# Mutating a minibinder against a firefly S1 motif protein

The target is the S1 motif domain-containing protein of Photinus pyralis.

Target sequence: MDLNKSLQRINAIGNAVERTVIKVRDMEVGKIYEIEKIKAISTQYGRGIVCEIAGNASIFLPQRMVKEMEENVIDQLNNLRMGVVLNGFLKNDTPKVELITIGN

Starting binder sequence: SYENMTKEEAVERLKELAKEAKERGDDIEYKALIHVLNILKTAEGKEEFLEKAFPPIFMLLDIGPISADEAVEIAEILLKIAESQ

All structures and binding outcomes here are computer predictions, not measurements.

## Trial 1

Binder Ile28, in helix 2, rests against target Gly46. What happens to binding when the binder carries isoleucine 28 to histidine?

Prediction: Binding probably deteriorates, so the starting design remains the template, the best design so far. The variant has no reliable placement on the target. A polar ring may suit this close approach to glycine less than a hydrophobic chain does.

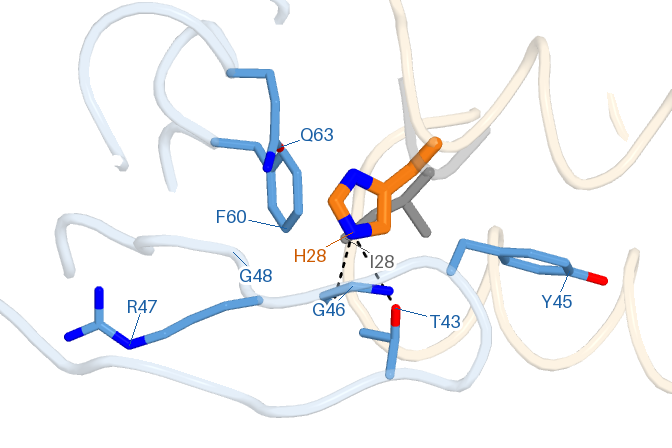
Isoleucine 28 (gray) to histidine (orange), with target residues in blue, including Thr43, Tyr45 and Gly46. These views use one predicted model apiece and draw its polar contacts as dashes; only those that persist from model to model count as bonds in the text.

## Trial 2

Binder Ala32, in helix 2, lies against target Tyr45. True or false: mutating alanine 32 to arginine leaves binding about equal to the template's?

Prediction: False; the variant binds worse, and the template stays. Its contacts are uncertain, but long, charged arginine plausibly crowds a spot where a methyl group fits beside the ring.

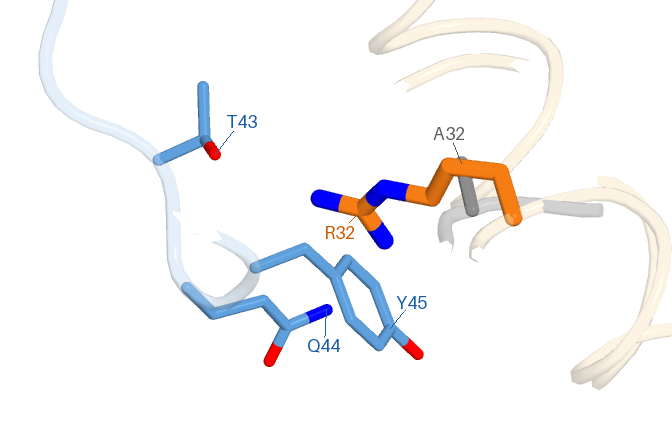
Alanine 32 to arginine, with target Thr43, Gln44 and Tyr45.

## Trial 3

Binder Pro56 meets target Tyr45 from helix 3. Could proline 56 to phenylalanine give a tighter hold?

Prediction: No, a looser hold, and proline is kept. No dependable complex emerges. Proline's compact ring often stacks well on aromatic residues, and phenylalanine may be too large to replace it.

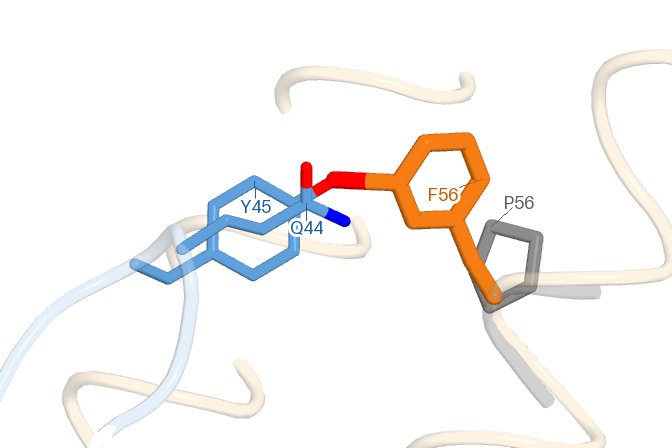
Proline 56 to phenylalanine, with target Gln44 and Tyr45.

## Trial 4

Binder Lys31, in helix 2, leans on target Tyr45, while binder Lys46, in helix 3, has no lasting target contact. Any binding penalty from lysine 31 to alanine with lysine 46 to arginine?

Prediction: None, and no bonus either, so neither is adopted. Lys31 may be dispensable, although the variant's position is too uncertain to show why.

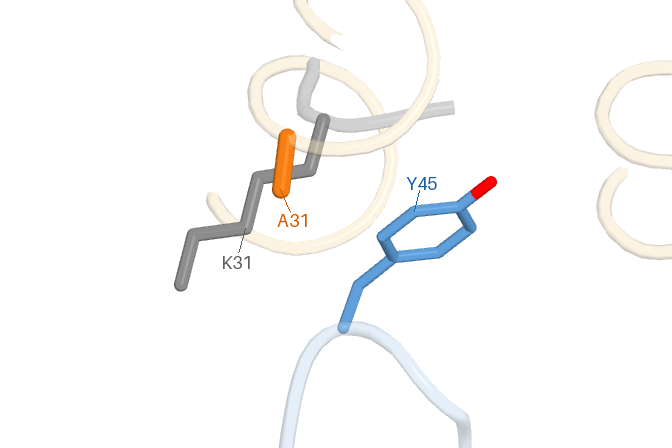
Lysine 31 to alanine, with target Tyr45.

## Trial 5

Binder Ile63, ending helix 3, touches target Ile41 and makes a backbone hydrogen bond to target Arg19. Binder Glu83, in helix 4, has no regular target partner. Would isoleucine 63 to tryptophan with glutamate 83 to tyrosine be a step backward?

Prediction: No, more like standing still, and the template is unchanged. Trp63 still meets Ile41 and Tyr83 reaches target Leu3, but binder residues 62 and 63 lose their backbone bonds to Arg19. Gains and losses may cancel.

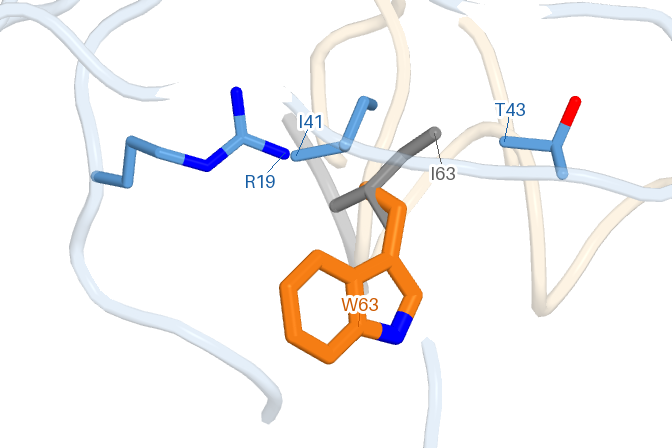
Isoleucine 63 to tryptophan, with target Arg19, Ile41 and Thr43.

## Trial 6

The template's Ile63 contacts target Ile41 and, through its backbone, Arg19. What happens to binding with isoleucine 63 to lysine?

Prediction: Binding probably improves greatly, and this variant becomes the template. Lys63 lies against target Thr43, binder Ile28 gains contact with target Ile41 and Thr43, and binder Gly64 takes over backbone bonding to Arg19 from residues 62 and 63. No new salt bridge appears, so the flexible lysine may help by letting its neighbours settle closer.

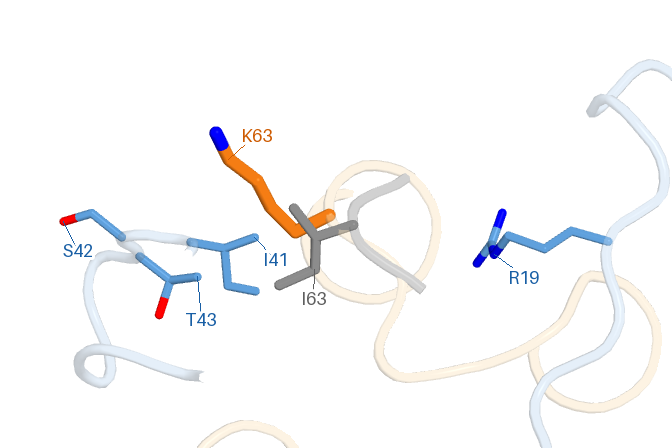
Isoleucine 63 to lysine, with target Arg19, Ile41, Ser42 and Thr43.

## Trial 7

Binder Glu29, in helix 2, forms a salt bridge with target Lys23; binder Leu60, in helix 3, grazes target Arg19. True or false: glutamate 29 to leucine with leucine 60 to phenylalanine leaves binding about equal?

Prediction: False; the variant binds far worse and is dropped. It cannot be placed reliably. Removing the charge pair, adding bulk at position 60, or both could be responsible.

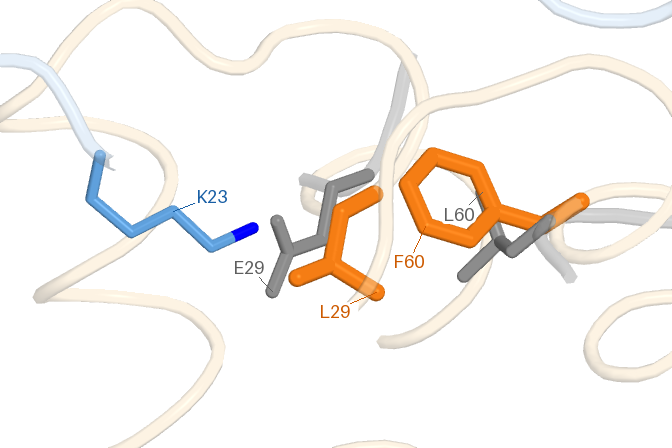
Glutamate 29 to leucine and leucine 60 to phenylalanine, overlaid on the earlier design's pose, with target Lys23.

## Trial 8

Binder Glu70, in helix 4, also forms a salt bridge with target Lys23. Could glutamate 70 to leucine tighten the hold?

Prediction: No, the hold loosens, and the template stands. Leu70 makes no consistent contact. Binder Asp26 pairs with Lys23, and binder Phe54 shifts from target Arg9 to Ile10. Binder Gly25 loses its backbone bond to target Gln63, and binder Ile28 leaves target Ile41. Losing a negative charge beside the lysine is the likely cost.

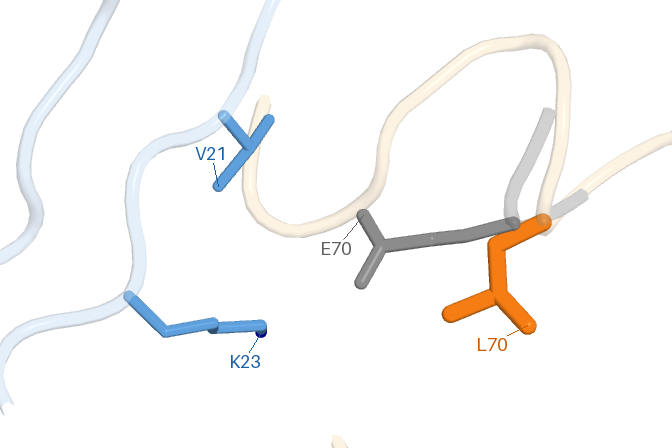
Glutamate 70 to leucine, with target Val21 and Lys23.

## Trial 9

The template's Glu70 pairs with target Lys23. Any binding penalty from glutamate 70 to serine?

Prediction: Yes, a penalty, so glutamate stays. Ser70 finds no stable target partner. Binder Asp26 again pairs with Lys23, and the same contacts with target Gln63, Ile41 and Arg9 disappear. Polarity without charge seems insufficient here.

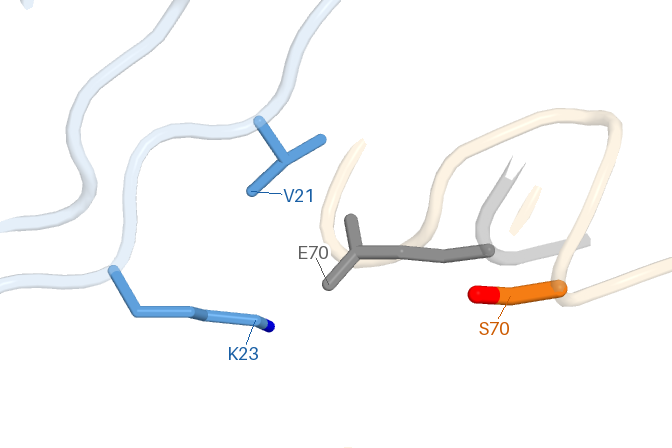
Glutamate 70 to serine, with target Val21 and Lys23.

## Trial 10

Binder Gly64, in the loop after helix 3, hydrogen bonds through its backbone to target Arg19. Would glycine 64 to glutamate be a step backward?

Prediction: Yes, binding worsens sharply, and glycine is retained. No trustworthy arrangement emerges. Although glutamate could attract arginine, this turn may need glycine's small size or unusual backbone angles.

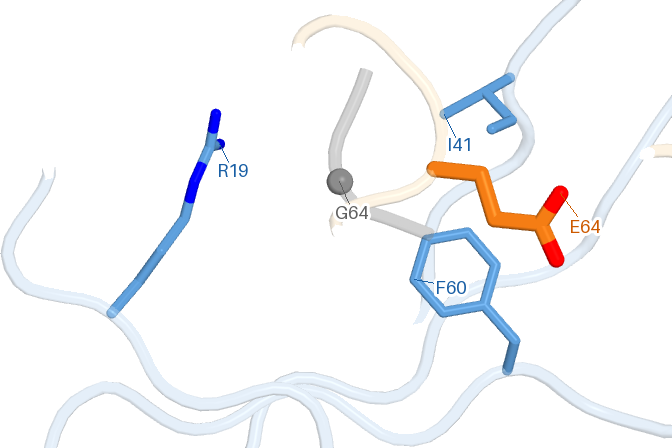
Glycine 64 to glutamate, with target Arg19, Ile41 and Phe60.

## Trial 11

Binder Leu60 brushes target Arg19, and binder Ala68, in helix 4, just reaches target Ile13. What happens to binding with leucine 60 to lysine plus alanine 68 to valine?

Prediction: Binding probably deteriorates greatly, and neither is kept. The new contacts are unclear. Lysine might disturb the binder's hydrophobic packing, or branched valine might crowd the interface; their effects cannot be separated.

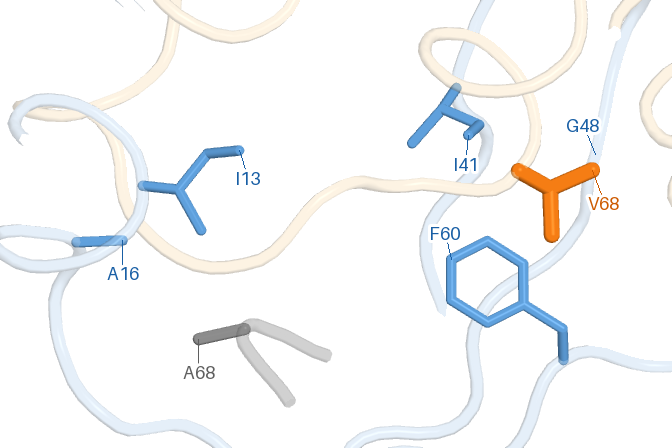
Alanine 68 to valine, overlaid on the earlier design's pose, with target residues including Ile13, Ala16 and Ile41.

## Trial 12

Binder Arg24, in helix 1, lies against target Lys23, Val24 and Arg25, its positive charge close to the lysine's. True or false: arginine 24 to glutamate leaves binding about equal?

Prediction: False; the variant binds better and becomes the template. Glu24 rests on Arg25 and forms a salt bridge with it, while binder Asp26 pairs with target Lys23. Turning repulsion into attraction apparently outweighs the contacts lost between binder Ile28 and target Ile41, and binder Ser67 and target Val21.

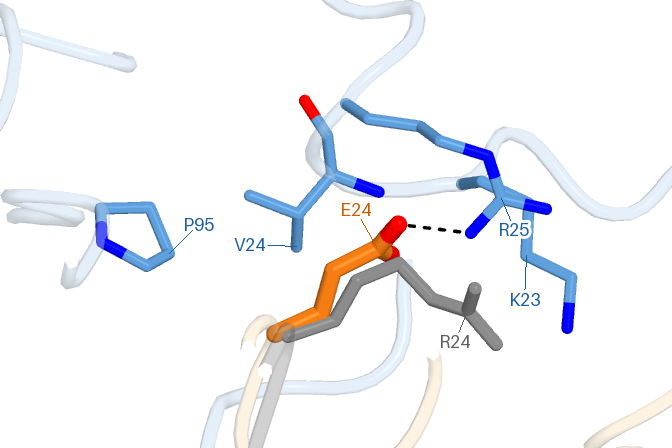
Arginine 24 to glutamate, with target Lys23, Val24, Arg25 and Pro95.

## Trial 13

Binder Glu20, in helix 1, skims target Arg25, while binder Lys46 has no settled target partner. Could glutamate 20 to glutamine with lysine 46 to serine give a tighter hold?

Prediction: No, the hold stays similar, and the template remains. Gln20 also skims Arg25 and Ser46 stays unengaged, suggesting that neither original charge contributes much.

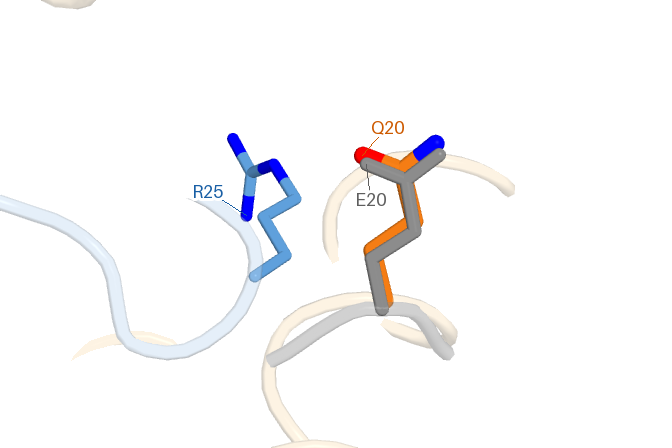
Glutamate 20 to glutamine, with target Arg25.

## Trial 14

Binder Glu70 still has its salt bridge to target Lys23. Any binding penalty from glutamate 70 to aspartate?

Prediction: None, and no bonus either, so Glu70 stays. The shorter Asp70 scarcely reaches Lys23. Binder Leu61 gains target Ile10, while binder Phe58 loses target Ile13. Set beside leucine and serine, aspartate suggests that negative charge matters more than this particular bridge.

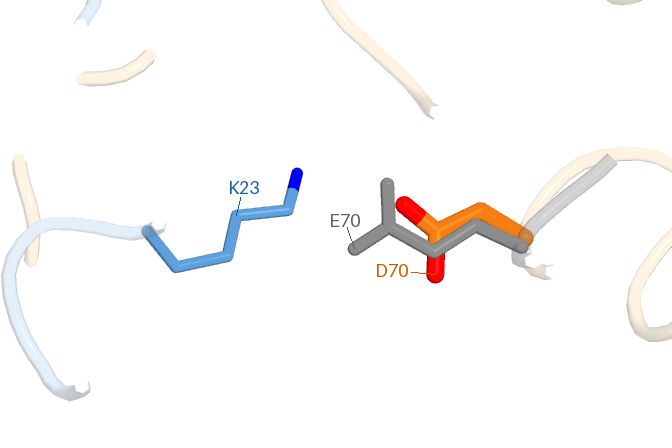
Glutamate 70 to aspartate, with target Lys23.

## Trial 15

Binder Leu60 makes only glancing contact with target Arg19. Would leucine 60 to tyrosine be a step backward?

Prediction: Yes, binding worsens greatly, and leucine is kept. The complex is uncertain, and leucine's slight contact does not explain the loss. Every variant altering Leu60 fares badly, though only this one isolates it, so it may support the binder's own fold.

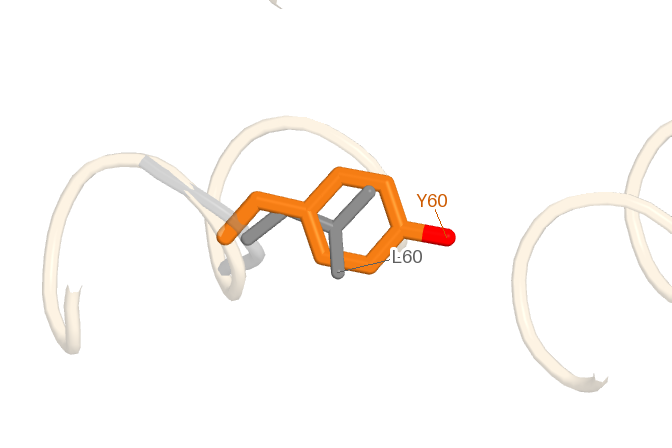
Leucine 60 to tyrosine, with no target residue near enough to show.

## Trial 16

Binder Ala71 sits in helix 4 without a persistent target contact. What happens to binding with alanine 71 to proline?

Prediction: Binding probably deteriorates severely, and the template stands. The variant finds no convincing position. Proline lacks the backbone hydrogen that helices use for bonding, so it likely distorts helix 4.

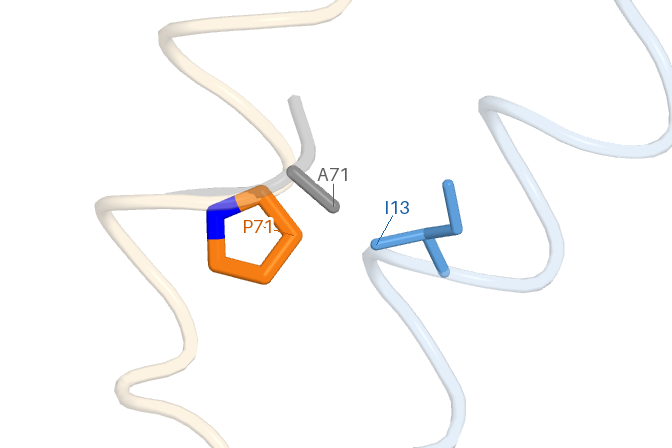
Alanine 71 to proline, with target Ile13.

## Trial 17

Binder Glu24 forms a salt bridge with target Arg25, and binder Ala32 touches target Tyr45. True or false: glutamate 24 to glutamine with alanine 32 to phenylalanine leaves binding about equal?

Prediction: False; the variant binds worse and is set aside. Gln24 still touches Arg25 but trades the bridge for a hydrogen bond to its backbone, and Phe32 meets Tyr45. Binder Met59, Leu60 and Pro65 gain target Gln44, Tyr45 and Ile41, respectively, while binder Lys63 leaves target Thr43. The lost charge, the added bulk, or both may outweigh this extra packing.

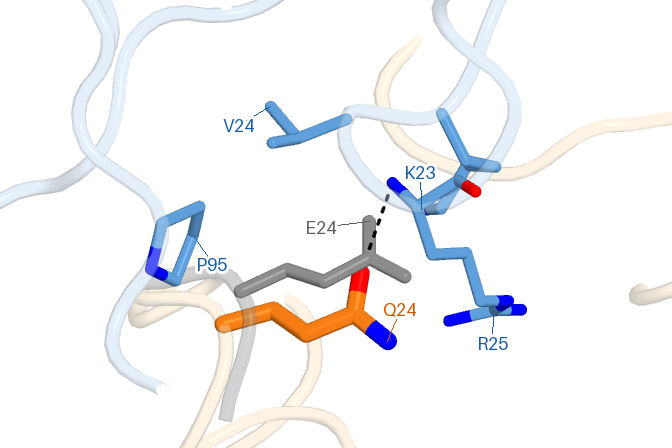
Glutamate 24 to glutamine, with target Lys23, Val24, Arg25 and Pro95.

## Trial 18

In binder helix 1, Glu20 and Glu23 lightly touch target Arg25 and Pro95, respectively. Could glutamate 20 to arginine with glutamate 23 to lysine tighten the hold?

Prediction: Yes, a tighter hold, and both enter the template. Binder Lys23 lies against target Asp93, and Arg20 against target Arg25 despite their like charges. Binder Phe58 loses target Ile13; binder Glu70 loses its bridge to target Lys23 but pairs with Arg25 in this design. Added packing or a positive charge near Asp93 may help, though neither mutation can be credited alone.

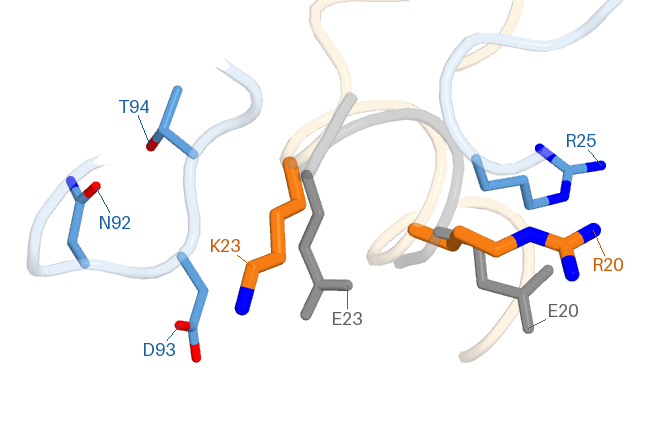
Glutamate 20 to arginine and glutamate 23 to lysine, with target Arg25, Asn92, Asp93 and Thr94.

## What does this target want from a binder?

The best design overall carries Arg20, Lys23, Glu24 and Lys63. It is predicted to bind far better than the start, with a confidently modelled interface.

Final binder sequence: SYENMTKEEAVERLKELAKRAKKEGDDIEYKALIHVLNILKTAEGKEEFLEKAFPPIFMLLDKGPISADEAVEIAEILLKIAESQ

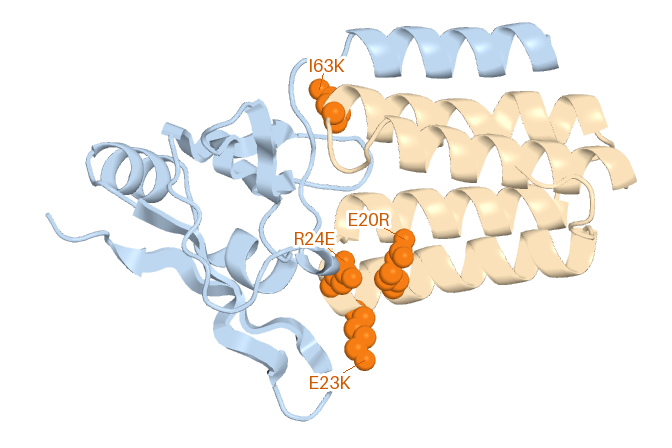
The final complex, with the target pale blue, the binder pale orange and side chains that differ from the start as orange spheres.

The predictions favor acidic side chains facing target Lys23 and Arg25. Single mutations support this at binder positions 24 and 70, and Asp26 and Glu29 add modelled salt bridges. Nearby, toward target Asp93, binder Arg20 and Lys23 are favored as a pair.

Around target Tyr45, the predictions favor compact binder residues, Ala32 and Pro56, alongside hydrogen-bonding His35 and hydrophobic Met59. Target Thr43 is met by binder Ile28 and flexible Lys63, whose introduction gives the largest predicted gain. Hydrophobic binder residues Leu50, Phe54, Phe58, Leu61 and Leu79 cover the target's first helix, though no trial varies them.

The predictions argue against bulk at binder positions 32 and 56, histidine at 28, and leucine or serine at 70. They also favor keeping Leu60 and Gly64 and avoiding proline at 71, probably because these positions shape the binding surface.